# Substitutions in a nanobody designed against a Kribbella Lrp/AsnC protein

The target was an Lrp/AsnC ligand binding domain-containing protein from Kribbella.

Target sequence: MGTVSTSTRLRSAGRPVAAWVRLRPGPNQIPKIVALAERTPEVVECHRISGEDCFLIRVQVAEIAALETVLDNFQVHGQTTSSFVVSTPVPPRSVPLSAG

Starting nanobody, numbered sequentially along its chain: QVKLQESGGGLVQPGGSLRLSCASSVPVSSINAMGWYRQAPGKQRELVAGILKSGMPMYADSVKGRFTISRDDAKNTVFLQMNSLTTEDTAVYYCNANLIVGGEIYSYWGQGTQVTVSS

The two are predicted to dock like this:
């Protein structure tokens, strides 16, 4: 009978696991969220946006397990809703300029 | 060392459902995160669902509302319930587990189970 085997793998060199985190701040939490985002190296973007979920935060990590600590740290400041990034069909890019 | 065994793949018509299982050689309650990746021919492997140690699920937007990840500690198994399947869901599905030991993350993979959605 064939048994499907697992493999042991140490962490990868890059950060292929990406998530968008929407955060609805608790009362008086906005300055604390900004400070946390600034000091969290896994956070690669943090935007204030309009609406009830007024933070949009991009997190990049090596493995799914590394997300938990990052998410736990933000969750003390409000409610989060997170989604994995599956692909980036248009990577961030500069707006083309005319020559001259 | 964590051994993972996927099952539940197969052939299904569009609109149908499948339930994938991933049995673990160690208690799933002790694993820091588990997830399901998939890889279609000619495409990169993509993460579609994960579950944290706390039980918090996360999904790719393309499967939200159709797929549900869950963990059954008594059966030592993580499940992926897949509903409203389309041909774009055709892929080999791989179970993944992350274990943190001594501050290092170890990643373990199953061998995969084929899901084919075809009319």
């Amino acid at each position: 009978m064939g048994t499907v085997s697992t493999s042991t793998r140490l962490r990868s060199a890059g950060r292929p696991v990406a998530a968008w985190v929407r955060l609805r701040p608790g009362p008086n939490q906005i300055p604390k969220i900004v400070a946390l985002a600034e000091r969290t190296p896994e956070v690669v973007e943090c935007h204030r946006i309009s609406g009830e979920d007024c933070f949009l935060i991009r997190v990049q990590v090596a493995e799914i397990a590394a997300l938990e600590t990052v998410l736990d740290n933000f969750q003390v400041h409000g409610q989060t809703t997170s989604s994995f990034v599956v692909s980036t069909p248009v990577p961030p890019r500069s707006v083309p300029l005319s020559a001259g | 060392q964590v051994k993972l065994q996927e099952s539940g793949g197969g052939l299904v018509q569009p609109g149908g459902s499948l339930r994938l299982s991933c049995a673990s050689s160690v208690p799933v309650s002790s694993i820091n995160a588990m997830g399901w990746y998939r890889q279609a021919p000619g495409k990169q492997r993509e993460l579609v669902a994960g579950i944290l140690k706390s039980g918090m699920p996360m999904y790719a937007d393309s499967v939200k509302g159709r797929f549900t990840i869950s963990r059954d500690d008594a059966k030592n198994t993580v499940f992926l319930q897949m509903n409203s399947l389309t041909t774009e869901d055709t892929a080999v599905y791989y179970c993944n587990a992350n274990l943190i030991v001594g501050g290092e993350i170890y990643s373990y993979w199953g061998q995969g189970t084929q899901v084919t959605v075809s009319s």

All structures and binding outcomes described here were computed, and none was measured.

## Isoleucine at 58

The first mutant had isoleucine in place of Met58, a CDR2 residue resting against the target's Leu67, Ser82 and Phe84. Predicted binding was weaker, and the nanobody could not be placed reliably. The shorter, branched side chain may have fitted less readily than flexible methionine. The starting design remained the parent.

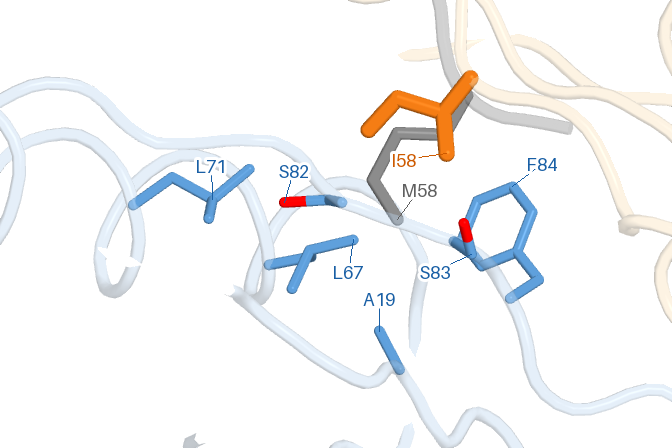
Isoleucine (orange) in place of Met58 (gray), near target Leu67, Ser82 and Phe84 (blue). Each close-up shows one of several predicted models, with close polar atoms joined by dashes; the text counts only contacts that most of the models share.

## Aspartate at 59

Next came aspartate in place of Tyr59, whose backbone in CDR2 was hydrogen-bonded to that of target Phe84. The substitution was predicted to be deleterious and left the binding mode uncertain. A backbone bond needs no particular side chain, so the contacts did not explain the loss.

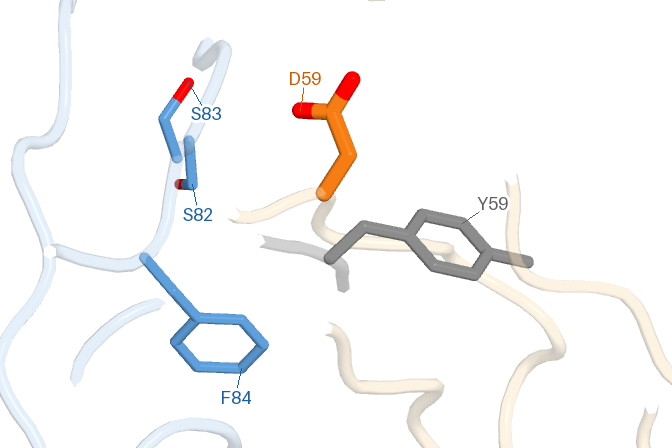
Aspartate in place of Tyr59, beside target Ser82, Ser83 and Phe84.

## Threonine at 50

Threonine went in place of Gly50, a CDR2 residue that only grazed target Phe84. This was predicted to destabilize the complex severely, and no dependable pose emerged. Glycine's slight contact probably concealed a space too tight for a side chain.

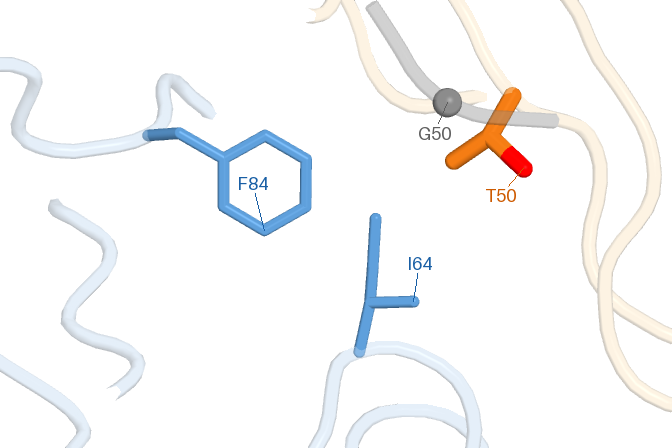
Threonine in place of Gly50, near target Ile64 and Phe84.

## Serine at 98, tryptophan at 106, threonine at 107

This CDR3 mutant had serine in place of Asn98, tryptophan in place of Tyr106 and threonine in place of Ser107. Asn98 had hydrogen-bonded to the target's Glu63 and the backbone of Ile64 and Ala65. Ser107 also bonded to Glu63, while Tyr106 brushed target Thr8 and Arg9.

The mutant was a much poorer predicted binder, with no trustworthy placement. Serine may have been too short to sustain the asparagine's bonds, though no substitution was tested separately.

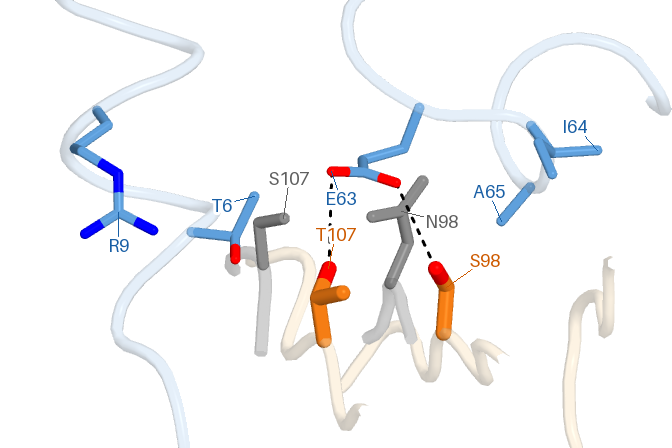
Serine in place of Asn98 and threonine in place of Ser107, around target Glu63, Ile64 and Ala65.

## Serine at 59, tyrosine at 100, arginine at 106

Serine in place of Tyr59 was combined with tyrosine in place of Ile100 and arginine in place of Tyr106. Tyr59 had supplied the backbone bond to target Phe84, and the two CDR3 residues had lightly touched the target, Ile100 at Ala65 and Tyr106 at Thr8 and Arg9.

The combination was predicted to be neutral and was not kept. Although the pose shifted, Ser59 preserved the backbone bond. Tyr100 skimmed target Ala65 and Ala66, and Arg106 found no lasting partner, so little seemed to have been gained or lost.

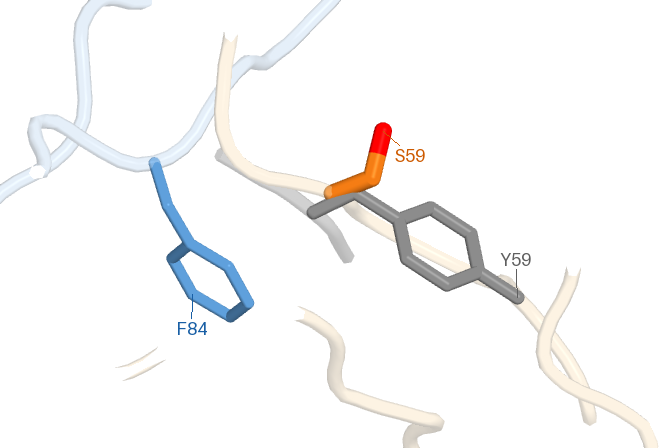
Serine in place of Tyr59, beside target Phe84.

## Tyrosine at 54, arginine at 104, threonine at 107

This mutant carried tyrosine in place of Ser54, arginine in place of Glu104 and threonine in place of Ser107. The CDR2 backbone at Ser54 had bonded to target Glu68, and Ser107 to target Glu63; Glu104 in CDR3 had no persistent contact.

The modelled interface deteriorated and its geometry became uncertain. Extra bulk at either serine could have disturbed a hydrogen bond, but the cause was unresolved.

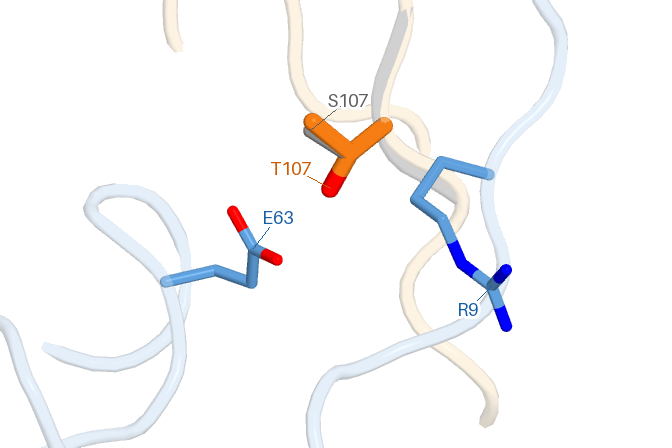
Threonine in place of Ser107, overlaid on the parent's pose near target Arg9 and Glu63.

## Arginine at 56

Arginine went in place of Met56, which lay in CDR2 against Leu71 of a target helix. Predicted binding was much stronger, and this mutant became the parent.

Arg56 kept the Leu71 contact while adding a salt bridge to target Asp72 and a hydrogen bond to target Gln75. Elsewhere, the nanobody's Lys53 backbone bonded to target Glu68, and its Lys64 to the backbone of target Ser82. Arginine probably suited the site because its hydrocarbon stem could cover the leucine while its charged tip reached polar neighbours.

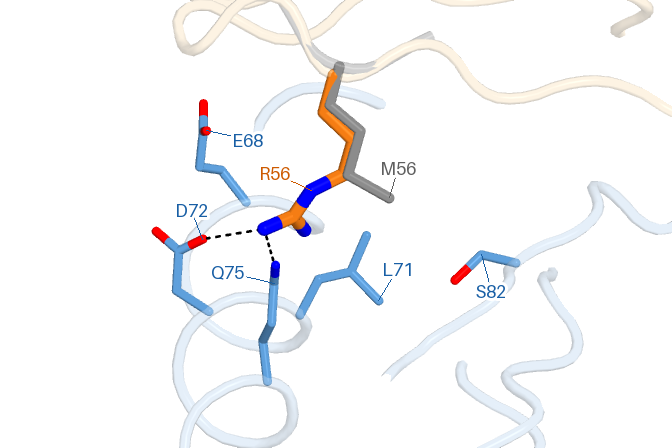
Arginine in place of Met56, with target Leu71, Asp72 and Gln75.

## Alanine at 35, serine at 50, isoleucine at 52

The next mutant had alanine in place of Gly35, serine in place of Gly50 and isoleucine in place of Leu52. Gly35 in CDR1 had grazed target Ile64, Gly50 had grazed target Phe84, and Leu52 in CDR2 had leaned on target Ile64 and Glu68.

The set was predicted to be highly deleterious and yielded no reliable pose. Crowding at the glycines was plausible, although isoleucine's different branching could also have contributed.

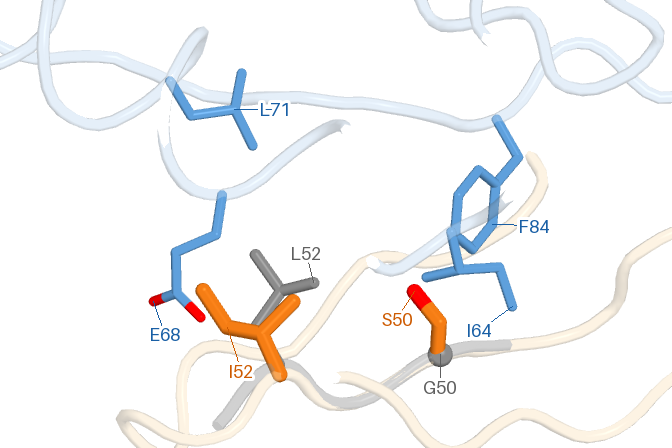
Serine in place of Gly50 and isoleucine in place of Leu52, overlaid on the parent's pose near target Ile64, Glu68 and Phe84.

## Arginine at 104

Arginine in place of Glu104, which still lacked a regular target partner, was now tested alone. Predicted binding was essentially unchanged, and the parent stayed. Arg104 likewise made no lasting contact, although neighbouring Ile105 now met target Ala65. Reversing a charge that did not engage the target apparently mattered little.

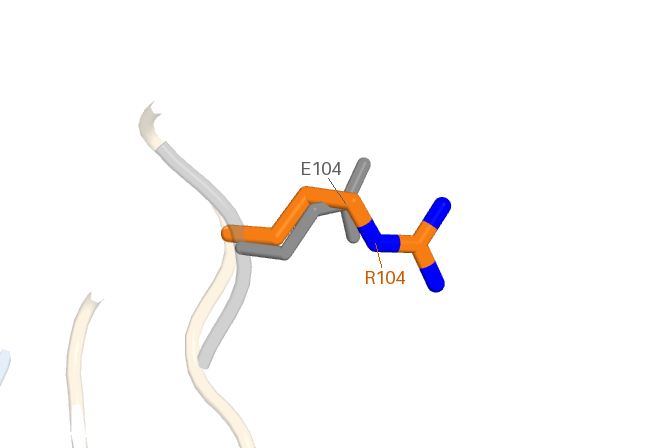
Arginine in place of Glu104, with no target residue close enough to show.

## Isoleucine at 58, aspartate at 103, glutamine at 108

Isoleucine in place of Met58 returned, with aspartate in place of Gly103 and glutamine in place of Tyr108. Met58 had touched target Leu67, Ser82 and Phe84, whereas neither CDR3 residue had consistently reached the target.

The mutant was a better predicted binder, and all three substitutions were carried forward. Ile58 gave up Leu67 and lay along target Ser82, Ser83 and Phe84. Asp103 formed a backbone-to-backbone hydrogen bond with target Leu10, and Gln108 touched and hydrogen-bonded to target Ser5. Since isoleucine alone had been deleterious in an earlier parent, the gain may have come from CDR3 engaging the target's N-terminal segment, but the contributions were not separated.

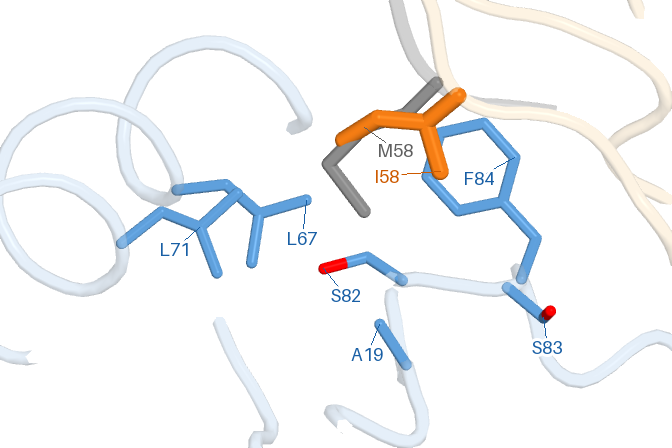
Isoleucine in place of Met58, near target Leu67, Ser82, Ser83 and Phe84.

## Aspartate at 35, serine at 59, phenylalanine at 106

Aspartate in place of Gly35 came with serine in place of Tyr59 and phenylalanine in place of Tyr106. Gly35 had been just touching target Ile64, Tyr59 was backbone-bonded to target Phe84, and Tyr106 now rested on target Ser7.

Predicted binding was far weaker, with no settled pose. Ser59 had been tolerated in an earlier combination and phenylalanine removed only a hydroxyl, so the likeliest, though unproven, cause was a charge forced beside hydrophobic Ile64.

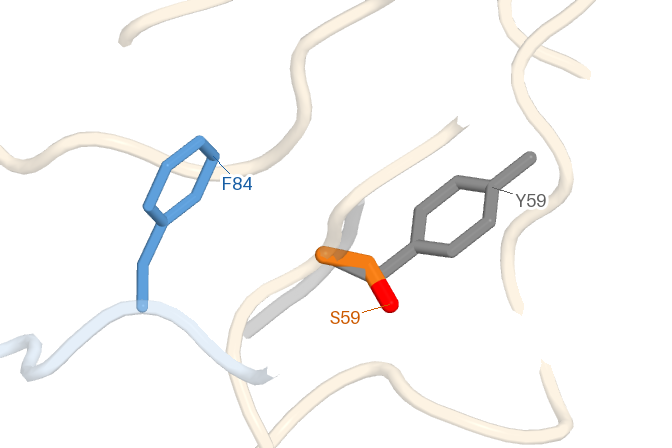
Serine in place of Tyr59, next to target Phe84.

## Lysine at 96, arginine at 104, valine at 105

This CDR3 mutant had lysine in place of Asn96, arginine in place of Glu104 and valine in place of Ile105. Asn96 had brushed target Glu63 and Ile64, and Glu104 now hydrogen-bonded to target Ser7. Ile105 had paired its backbone with target Thr8 and touched target Leu10, Glu63 and Ala66.

The modelled interface improved, making this the new parent. Lys96 formed a salt bridge with Glu63. Arg104 kept the Ser7 bond and also lay against Ser7 and Thr8, while Val105 retained all but the Ala66 contact. Gln108 additionally touched target Thr3 and bonded to the backbone of target Val4. Charge pairing and a closer fit along the N-terminal strand could both have helped.

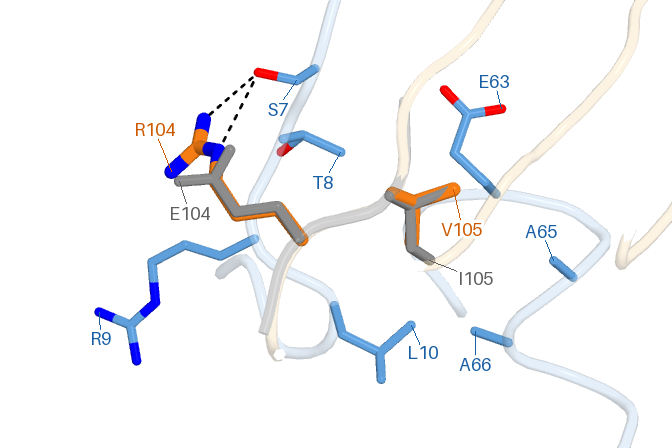
Arginine in place of Glu104 and valine in place of Ile105, near target Ser7, Thr8, Leu10 and Glu63.

## Methionine at 32, glutamine at 59, asparagine at 104

Methionine in place of Asn32 was joined by glutamine in place of Tyr59 and asparagine in place of Arg104. Asn32 in CDR1 had skimmed target Ala65, Tyr59 had bonded to the target's Phe84 backbone, and Arg104 had held target Ser7 and Thr8.

Together they were predicted to destabilize the complex greatly. Met32 made no stable contact, Gln59 kept the backbone bond, and Asn104 only brushed target Thr8 and Arg9. In the framework, Tyr37 lost target Ile64 while Leu47 gained target Val17. A loosened hold on the N-terminal strand was one possible cause.

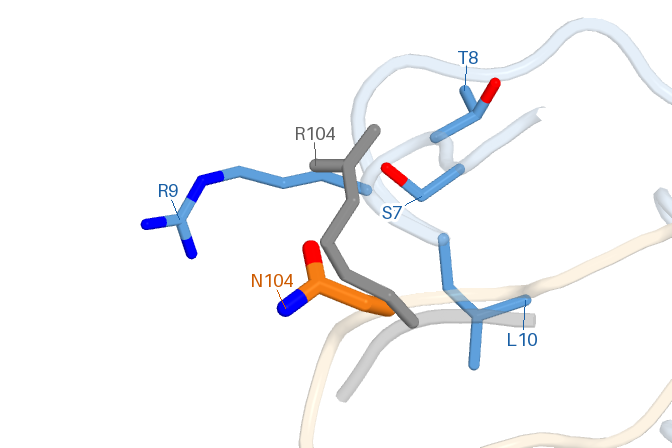
Asparagine in place of Arg104, near target Ser7, Thr8 and Arg9.

## Lysine at 35

Lysine went in place of Gly35, at the edge of target Ile64. The result was a far poorer predicted binder that could not be positioned with confidence. Alanine and aspartate had also appeared here in strongly deleterious mutants, suggesting a shortage of room regardless of charge.

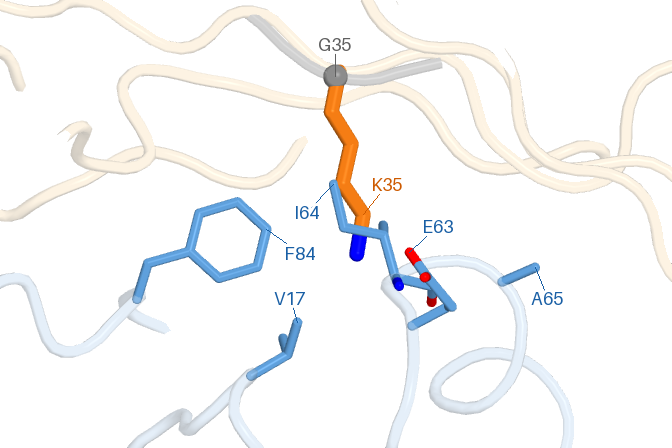
Lysine in place of Gly35, overlaid on the parent's pose near target Glu63, Ile64 and Phe84.

## Valine at 50, asparagine at 56, valine at 100

This mutant had valine in place of Gly50, asparagine in place of Arg56 and valine in place of Ile100. Gly50 had grazed target Phe84, Arg56 had engaged target Leu71, Asp72 and Gln75, and Ile100 now sat against target Leu10 and Ala65.

The modelled interface deteriorated sharply, leaving no credible pose. Short, neutral asparagine could not form a salt bridge, and valine probably crowded position 50; either might have sufficed.

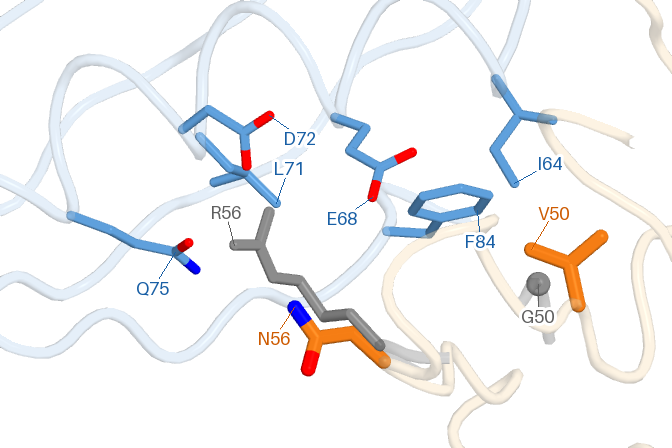
Valine in place of Gly50 and asparagine in place of Arg56, near target Leu71, Asp72, Gln75 and Phe84.

## Tyrosine at 103

Tyrosine went in place of Asp103, whose backbone had bonded to target Leu10. Predicted binding was weaker. Tyr103 had no sustained contact, Ile100 lost Leu10, and Arg104 lost its bond to target Ser7 and its contact with target Thr8, although Leu47 gained target Val17. These spreading losses suggested that aspartate had helped shape the CDR3 loop.

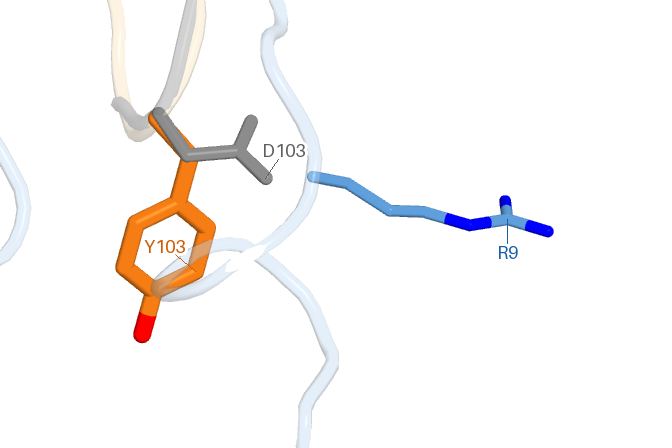
Tyrosine in place of Asp103, near target Arg9.

## Lysine at 50

Lysine went in place of Gly50, still in marginal contact with target Phe84. It was predicted to be strongly deleterious, and the binding mode was unresolved. As with threonine, there was probably too little space.

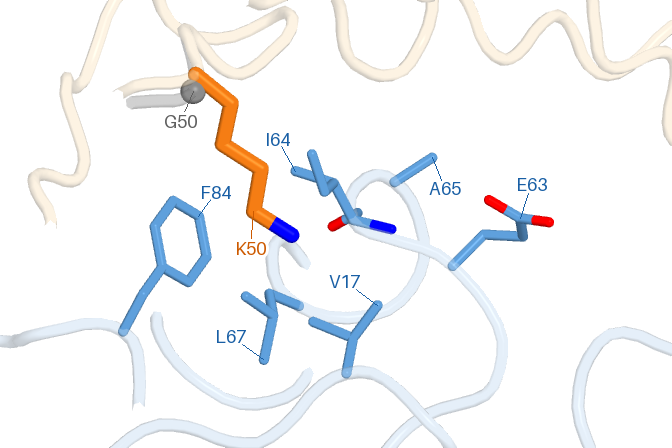
Lysine in place of Gly50, overlaid on the parent's pose near target Ile64, Leu67 and Phe84.

## What the target wants from a binder

The best design carried Arg56, Ile58, Lys96, Asp103, Arg104, Val105 and Gln108. It was a far better predicted binder than the start, with a confidently modelled interface.

Final nanobody: QVKLQESGGGLVQPGGSLRLSCASSVPVSSINAMGWYRQAPGKQRELVAGILKSGRPIYADSVKGRFTISRDDAKNTVFLQMNSLTTEDTAVYYCKANLIVGDRVYSQWGQGTQVTVSS

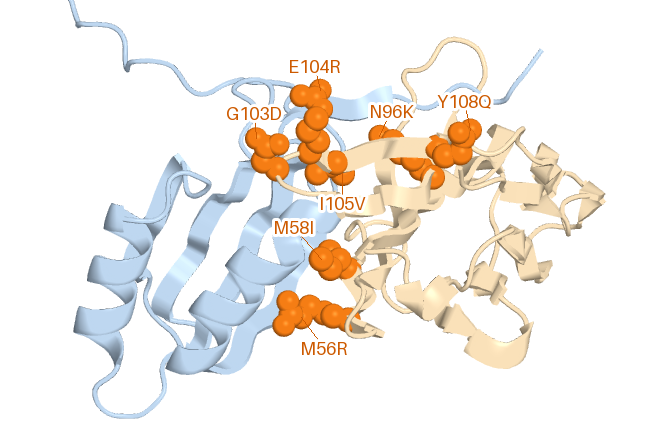
The final complex, with the target pale blue, the nanobody pale orange and the substituted side chains as orange spheres.

The predictions favored a nonpolar core, with the nanobody's Ala33, Tyr37, Leu47, Leu52 and Ile58 covering the target's surface around Ile64 and Phe84, and the backbone at position 59 paired with target Phe84. Beside that core they favored long, positive side chains facing acidic target residues. Arg56, reaching across Leu71 to Asp72, was the only substitution predicted to be beneficial on its own. Lys96 joined the polar Asn98 and Ser107 around target Glu63.

They also favored CDR3 running along the target's N-terminal strand, through backbone bonds from Asp103, Val105 and Ser107, supported by the long polar side chains of Arg104 and Gln108 and the nonpolar Ile100.

The predictions argued against adding side chains at Gly35 or Gly50, and against aspartate at 59 or tyrosine at 103. Shortening Arg56, Asn98 or Arg104 also looked risky, though that evidence came only from combined substitutions.